# Editing an antibody Fv against a HalOD1 domain protein

The target is the HalOD1 output domain-containing protein from Halomicroarcula marina: MATEDADAELSLPHPISGSWSPVTSPTVTLVETIAEAIGRETEAMPPLADAIDPDALDALLSRRYGENGDGLSVSFNYDGLRVTLDTDGYLYVQSRTGTDG

The starting Fv is: VH: EVKLQESGPGLVAPSQSLSITCTVSGFSLTDYIVNWVRQPPGKGLEWLGMIFIGGYTSYNSALKSRLSISKDNSKSQVFLKMNSLQTDDTARYYCARPISLPLGDLRGYWGQGTSVTVSS VL: DIELTQSPASLAVSLGQRATISCRASKSLSGGRKTYLFWYQQKPGQPPKLLIYLASKRASGVPDRFWGSGSGTDFTLNIHPVEEEDAATYYCQHVLGRLFTFGAGTKLEIK

Folding the sequences together gives this model.
């Protein structure tokens, strides 16, 4: 059974620095932001669930942490991208710089 | 039927604290964020803050040092506390539930508001 | 913080004409394909009512004579034809990030 090696991992020409919105959710904002930046339909994006539990991530970002309501920042790999989200509403996405194939 | 209703003290003396309760029905506070907004007489809307479904709170930067928002999910109540009131805190205070795209809820809901006057 | 500037502060429009209300954001309100800008209508003695969400989508029950447009930082609310019941104050609001902000409002009068 032949496998196609034509599929490229996601990449970005430039990092994205932006914000997520509570009226959609952090994970929905994230995927839609990446899809727009690379010119894909949202439905054609790799499932976020393959990288991280989206419901658990949204829940983590909705809570207070620490004695003084400290924030939380979460970073993870999403296909060929490195993603950071935090409780302050920040999102940041860049291509992974790994060269080990 | 979705409803939000504010209950507050009406009249408060300067330098005292304001406490307002928003009682909600027809939805769960574990599913929706709630905003607080005020409107001084004859003036525009001022966003005060919100509480997220998991309890995270965010506040208007200019008022943050005086504001506290909390909730009791089991009682369906959201609480606004504001300290060190001055006469320019006189306003109608609203709680509101914004739309939620993940839940498919495309109707925003507002309480009728409660009037608070800060006067000696 | 993202600041919103509405203009004009007030306008008077004849029945049947077009009213155009502007809102400018200090930073882009885009988050992917969505633009996180809402418009509200407030009549005297009533709480605000959502008219437009995501810059251009009408809320339930809002007539076609209301429409929003714009992206990035520059937005408009249009009302055409203006009707008597449209006399109200209109506010824009951004809902991007965790700090929401209202514009100062635009009062529409029917002359």
């Amino acid at each position: 059974m032949a496998t196609e090696d034509a599929d490229a991992e996601l990449s970005l020409p430039h990092p994205i620095s932006g914000s997520w919105s509570p009226v959609t959710s952090p994970t929905v904002t994230l995927v839609e932001t990446i899809a727009e930046a690379i010119g894909r339909e949202t439905e054609a994006m790799p499932p976020l669930a393959d990288a991280i539990d989206p419901d658990a991530l949204d829940a983590l970002l909705s809570r207070r942490y620490g004695e003084n309501g400290d924030g939380l920042s979460v970073s993870f790999n999403y296909d060929g991208l490195r993603v950071t989200l935090d409780t302050d509403g920040y999102l940041y996405v860049q291509s992974r710089t790994g060269t080990d194939g | 039927e979705v409803k939000l209703q504010e209950s507050g003290p009406g009249l408060v003396a300067p330098s005292q604290s304001l406490s307002i309760t928003c009682t909600v029905s027809g939805f769960s506070l574990t599913d929706y964020i709630v905003n607080w907004v005020r409107q001084p007489p004859g003036k525009g809307l001022e966003w005060l803050g919100m509480i997220f479904i998991g309890g995270y709170t965010s506040y208007n930067s200019a008022l943050k040092s005086r504001l506290s928002i909390s909730k009791d999910n089991s009682k369906s109540q959201v609480f606004l506390k504001m300290n060190s009131l001055q006469t320019d805190d006189t306003a109608r205070y609203y709680c509101a539930r914004p739309i939620s795209l993940p839940l498919g809820d495309l109707r925003g809901y507002w309480g009728q508001g409660t009037s608070v006057t800060v006067s000696s | 913080d993202i600041e919103l500037t509405q203009s004009p502060a007030s306008l008077a429009v004849s029945l049947g004409q077009r009213a155009t209300i502007s809102c400018r954001a200090s930073k882009s309100l885009s988050g992917g394909r969505k633009t996180y800008l809402f418009w509200y209508q407030q009549k005297p003695g009533q709480p605000p009512k959502l008219l437009i969400y995501l810059a251009s989508k009408r809320a339930s029950g809002v007539p076609d004579r209301f429409w929003g447009s714009g992206s990035g930082t520059d937005f408009t609310l249009n009302i055409h034809p203006v009707e008597e019941e449209d006399a109200a104050t209109y506010y824009c609001q951004h809902v991007l990030g965790r700090l929401f902000t209202f514009g100062a409002g635009t009062k529409l009068e029917i002359k």

Numbering is sequential along each chain. The site centres on a target loop, Trp20 to Thr24, held by CDR-H3, CDR-L1 and CDR-L3. CDR-H2 lays its backbone against target Ser62 and reaches Thr87 and Asp88, while CDR-L1 also meets the target helix bearing Glu32 and Glu36.

All structures and binding effects here are computed, not measured. Each mutant is built on and compared with the reference, the best design so far.

## F52E, I53T, V95D and R98H

Heavy-chain F52E and I53T with light-chain V95D and R98H improve predicted binding. Light-chain Asp95 hydrogen-bonds to target Ser21 and the Val23 backbone, which the valine side chain could not do. Light-chain His98 gives up a salt bridge to target Asp88 but gains packing on Trp20 and Pro22, which heavy-chain residue 52 now leaves. Heavy-chain residue 53 stays peripheral. Satisfying the loop's polar groups plausibly helps, though no edit is isolated. All four carry forward.

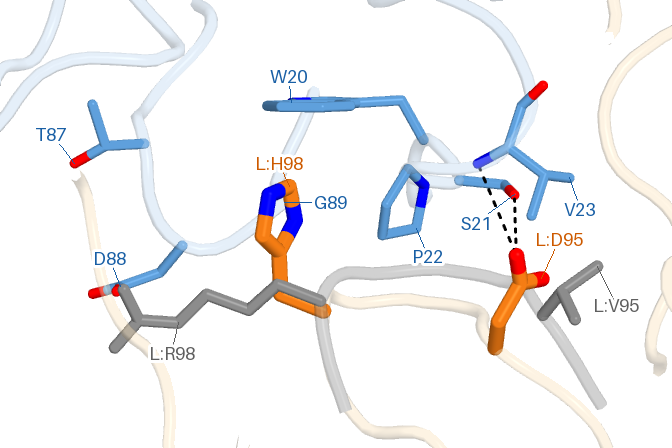
Light-chain R98H and V95D, old side chains gray and new ones orange, beside target Trp20 to Val23 and Asp88 in blue. In every panel, a dashed line is a polar contact in that particular model; the text follows the consensus of the predictions, so the two can differ.

## E52N and K34H

With heavy-chain E52N and light-chain K34H, estimated affinity is far below the reference's. Light-chain His34 hydrogen-bonds to target Glu32 but loses lysine's salt bridge. Heavy-chain Asn52 gains a bond to the target Ser62 backbone, while heavy-chain Gly54 and Gly55 lose their bonds to that residue. Either loss could matter, and neither edit is kept.

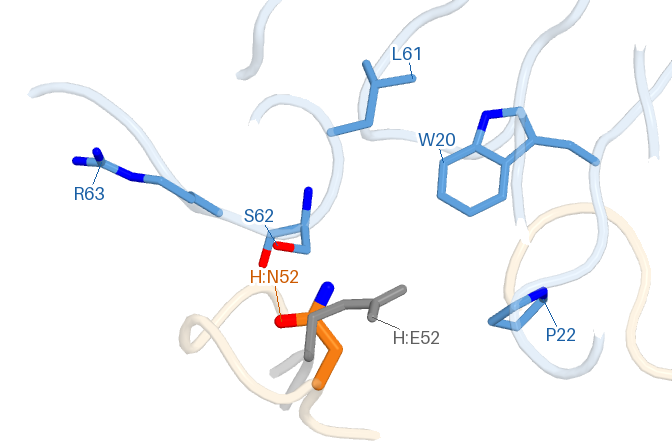
Heavy-chain E52N near target Trp20, Pro22 and Ser62.

## Y56W, I99L, Y36T and G97K

On combining heavy-chain Y56W and I99L with light-chain Y36T and G97K, predicted binding goes down sharply. No reliable pose emerges, so only the old contacts offer clues. Tryptophan lacks the hydroxyl of heavy-chain Tyr56, which bonds to target Asp88, and threonine is probably too short to cover target Ser21, Val23 and Thr24 as light-chain Tyr36 does. The reference stands.

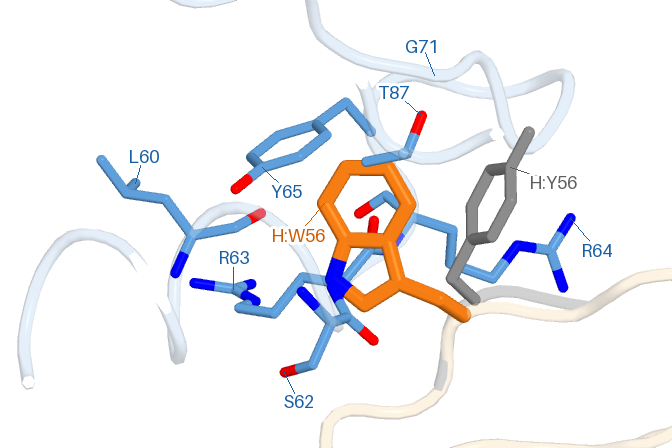
Heavy-chain Y56W laid onto the reference pose, near target Ser62, Arg63, Arg64 and Thr87.

## D95S and H98W

Light-chain D95S and H98W modify CDR-L3, and modelled affinity falls steeply. Light-chain Ser95 still bonds to target Ser21, but loses aspartate's packing and its bond to the Val23 backbone. Light-chain Trp98 stays on target Trp20 and Pro22 and swaps Asp88 for Ser62, which loses its bonds to heavy-chain Gly54. Serine may be too short, or the indole may crowd CDR-H2. Both are dropped.

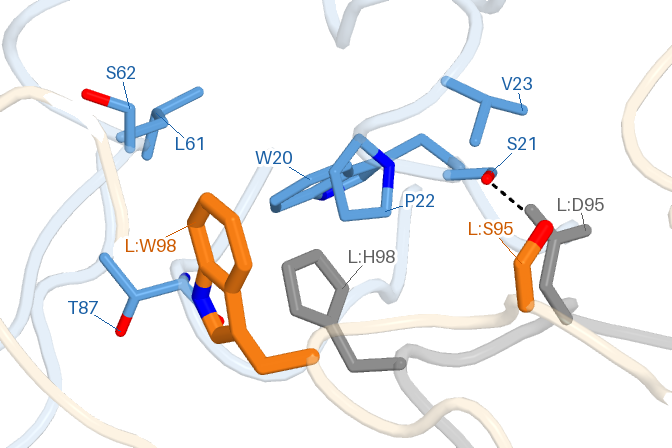
Light-chain H98W and D95S beside target Trp20 to Val23 and Ser62.

## P102L, G31E, G32F and H98R

The mutant carrying heavy-chain P102L and light-chain G31E, G32F and H98R is predicted to associate far less readily than the reference. Its placement is uncertain. The light-chain glycines lay against the target helix, with Gly32's backbone bonded to target Thr33, so added bulk, or an acid near target Glu32, may be unwelcome. The set is discarded.

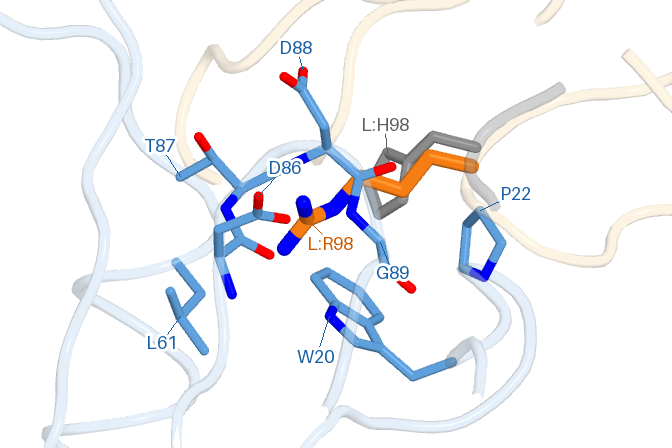
Light-chain H98R overlaid on the reference pose, near target Trp20, Thr87 and Asp88.

## I99Q, G32A, R33Y and Y36T

Heavy-chain I99Q with light-chain G32A, R33Y and Y36T makes the computed hold much looser, leaving no dependable pose. Glutamine puts a polar group where isoleucine packed on target Val23. The light chain loses both the arginine bonded to the target Arg40 backbone and the ring lying over the central loop. Any of these could contribute, and none is retained.

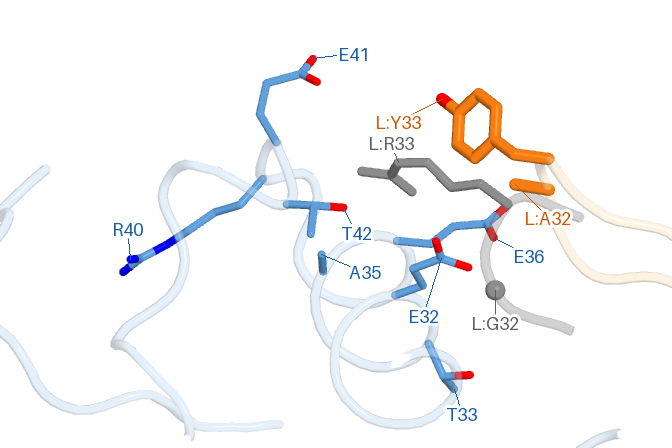
Light-chain R33Y and G32A laid onto the reference pose, near target Thr33, Glu36 and Arg40.

## R33N and G97R

Light-chain R33N and G97R leave predicted binding essentially unchanged. Light-chain Asn33 loses the bond to target Arg40 and only grazes the helix. Light-chain Arg97 keeps the backbone bond to target Trp20, adds packing on Ser19, Gly89 and Tyr90, and hydrogen-bonds to Tyr90, while light-chain His98 leaves target Asp88. Gains and losses may cancel. The reference stays.

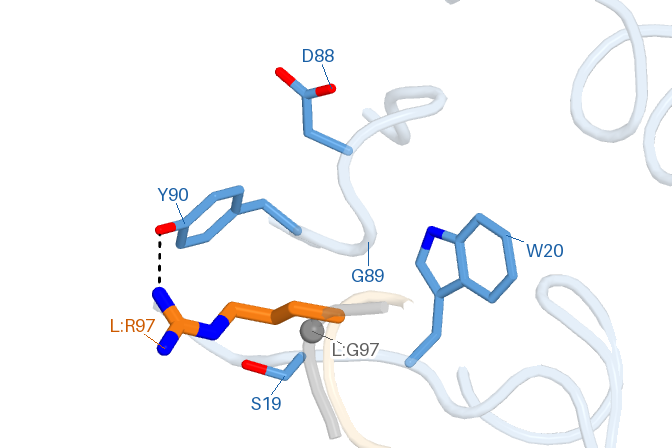
Light-chain G97R beside target Ser19, Trp20, Gly89 and Tyr90.

## G55D, Y56E, L101N and G97S

Estimated affinity with heavy-chain G55D, Y56E and L101N plus light-chain G97S is far lower, and the complex cannot be placed reliably. Every replaced residue made a backbone bond to the target, at Ser62, Val23 or Trp20. The new acids may also repel target Asp88, and asparagine is a poor substitute for leucine against target Val23. Nothing carries forward.

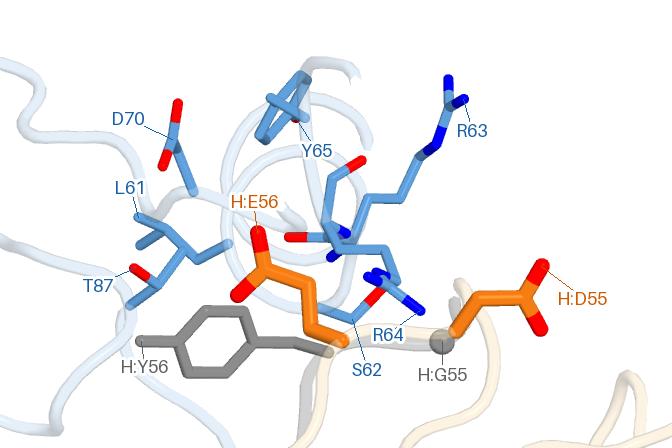
Heavy-chain Y56E and G55D overlaid on the reference pose, near target Ser62, Arg63 and Arg64.

## P102G and H98R

With heavy-chain P102G and light-chain H98R, predicted binding goes up. Heavy-chain Gly102 gives up proline's packing on target Thr24. Light-chain Arg98 does not recover its original salt bridge: it lies against target Trp20, Thr87 and Gly89 and bonds to the Leu61 and Thr87 backbones, whose carbonyls suit a long hydrogen-bond donor. Heavy-chain Tyr56 also gains a bond to the target Thr87 backbone, though it leaves Arg64. Glycine may allow this resettling, but the effects cannot be separated. This mutant becomes the reference.

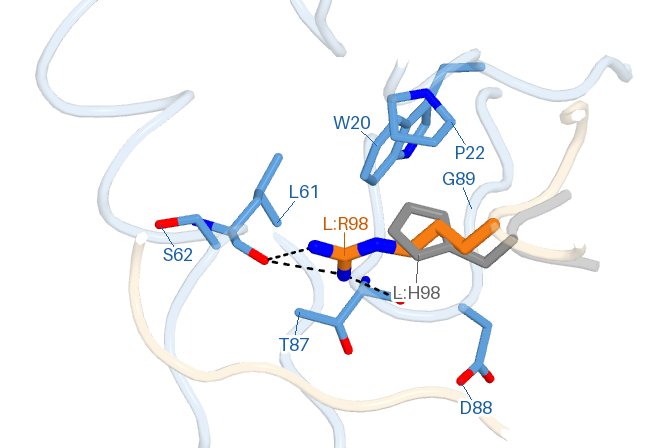
Light-chain H98R among target Trp20, Leu61, Thr87 and Gly89.

## E52F, G54V, S100F and R98Y

The Fv takes heavy-chain E52F, G54V and S100F with light-chain R98Y, and its modelled affinity plunges, with no trustworthy pose. Heavy-chain residues 52 and 100 had only glancing contacts. Valine may distort the backbone through which heavy-chain Gly54 holds target Ser62, and tyrosine is unlikely to bridge target Leu61 and Thr87 as arginine does. The edits are set aside.

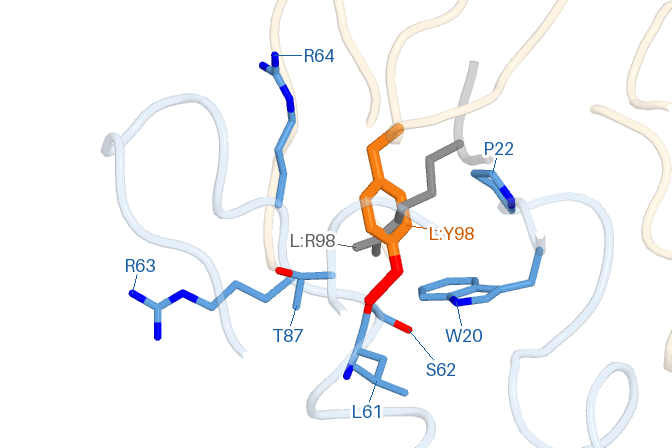
Light-chain R98Y near target Trp20, Leu61 and Thr87.

## Y36F and R98H

The light-chain Y36F and R98H mutant is expected to associate much less readily, and its pose is unresolved. Phenylalanine lacks the hydroxyl for tyrosine's bond to target Thr24, and histidine lacks arginine's reach. Histidine served in an earlier reference, which casts suspicion on Y36F, but heavy-chain Pro102 was present then. The reference is unchanged.

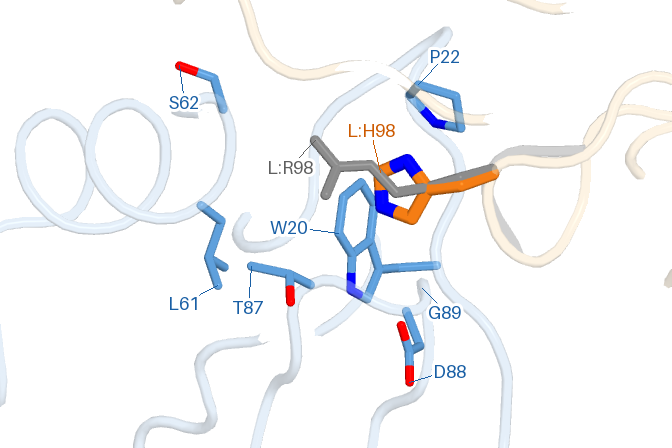
Light-chain R98H laid onto the reference pose, near target Trp20, Leu61 and Thr87.

## G55Y and L96K

Heavy-chain G55Y and light-chain L96K greatly loosen the predicted hold. Heavy-chain Tyr55 loses glycine's backbone bond to target Ser62 and merely brushes the surface. Light-chain Lys96 still meets target Ser19, but neither it nor light-chain Asp95 packs against target Ser21 now. Both patches appear to fit less closely, and the pair is dropped.

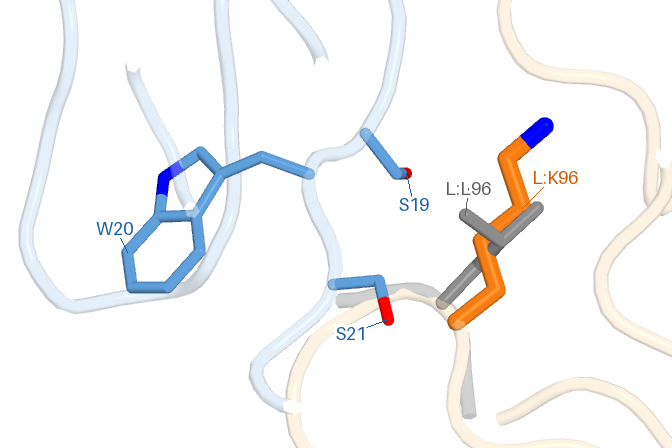
Light-chain L96K beside target Ser19, Trp20 and Ser21.

## G31N and G32A

Light-chain G31N and G32A weaken predicted binding severely. Where the glycines hardly met the target, light-chain Asn31 bonds to the target Ser19 backbone and light-chain Ala32 rests on target Thr33. Other contacts appear too, although light-chain Leu96 leaves target Ser21. The contacts do not explain the drop, and the glycines stay.

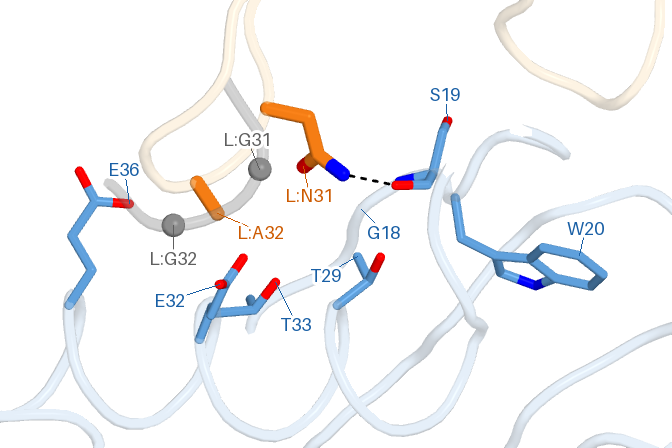
Light-chain G31N and G32A near target Ser19, Glu32 and Thr33.

## G32D and F100I

For light-chain G32D and F100I, estimated affinity is far below the reference's, with no credible pose. Aspartate would sit near target Glu32 and Glu36, inviting repulsion, and isoleucine removes the aromatic face over target Pro22 and Val23. Either could be responsible, and neither is kept.

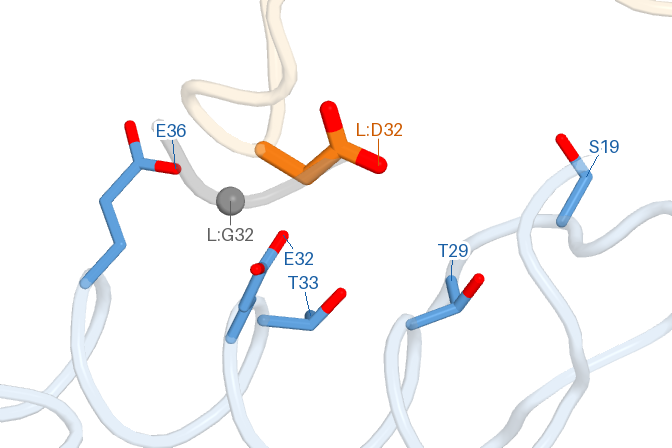
Light-chain G32D near target Glu32, Thr33 and Glu36.

## G54N and Y59L

With heavy-chain G54N and Y59L, computed binding goes far down and the docking becomes uncertain. Heavy-chain Tyr59 had no consistent target contact, so disturbance of the bonds from heavy-chain Gly54 to target Ser62 is the simpler inference, though Y59L could act on loop shape. The reference stands.

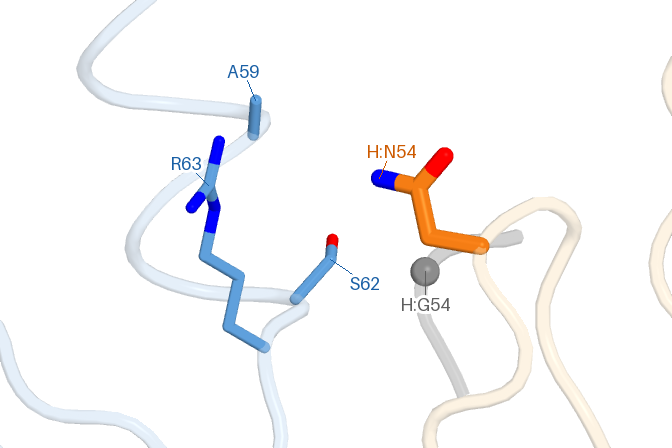
Heavy-chain G54N beside target Ala59, Ser62 and Arg63.

## E52L and Y36F

Heavy-chain E52L and light-chain Y36F enter together, and predicted affinity falls sharply, without a settled pose. The hydroxyl facing target Thr24 is again missing. Heavy-chain Glu52 has little contact, yet every mutant replacing it also fares badly, so the cause remains open. Both edits are discarded.

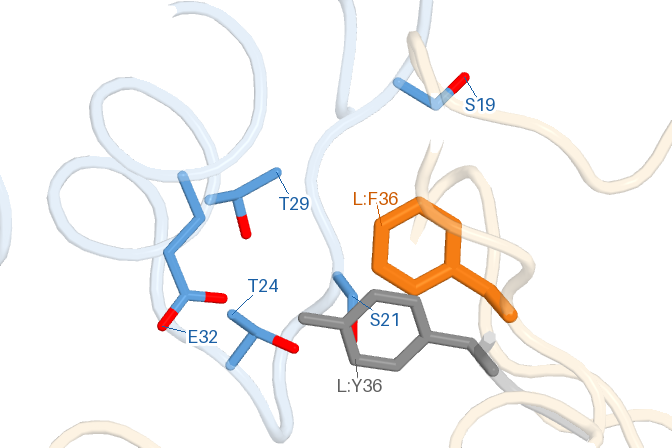
Light-chain Y36F near target Ser21 and Thr24.

## The final design and what the target wants

The best design comes from the P102G and H98R step: VH: EVKLQESGPGLVAPSQSLSITCTVSGFSLTDYIVNWVRQPPGKGLEWLGMIETGGYTSYNSALKSRLSISKDNSKSQVFLKMNSLQTDDTARYYCARPISLGLGDLRGYWGQGTSVTVSS VL: DIELTQSPASLAVSLGQRATISCRASKSLSGGRKTYLFWYQQKPGQPPKLLIYLASKRASGVPDRFWGSGSGTDFTLNIHPVEEEDAATYYCQHDLGRLFTFGAGTKLEIK

It differs from the start by heavy-chain F52E, I53T and P102G and light-chain V95D, with light-chain residue 98 back to arginine. Its predicted binding is far better than the start's, and the modelled interface is moderately confident.

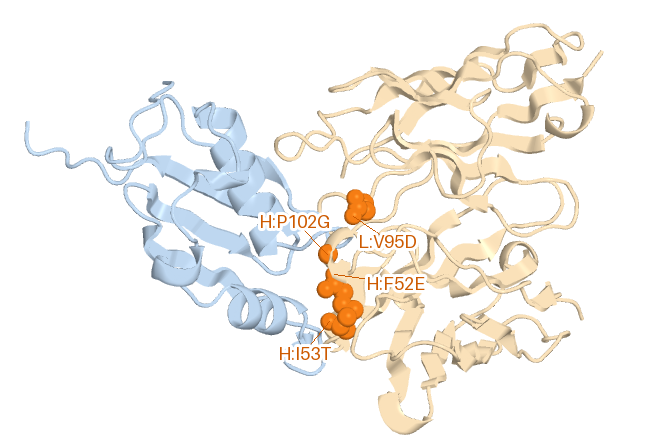
The final complex, target pale blue and binder pale orange, with side chains that differ from the start as orange spheres.

Because edits always come in groups, preferences at single positions are inferences. The predictions favor mixed chemistry around target Ser21 to Thr24: hydrogen bonds from light-chain Asp95 and Tyr36, surrounded by nonpolar packing from heavy-chain Ile99 and Leu101 and light-chain Leu96 and Phe100. Near target Leu61 and Thr87, they favor a long donor, light-chain Arg98, in a design that also has heavy-chain Gly102. At target Ser62, they favor close backbone pairing through heavy-chain Gly54, Gly55 and Tyr56, with heavy-chain Glu52 retained nearby.

Along the acidic helix, they favor a positive light-chain Lys34 against target Glu32, and glycines at light-chain 31 and 32. Light-chain 33 and 97 tolerate at least one joint change. The things to avoid are side chains on those CDR-H2 and CDR-L1 glycines, replacement of the interface tyrosines, and new acids beside the target's own.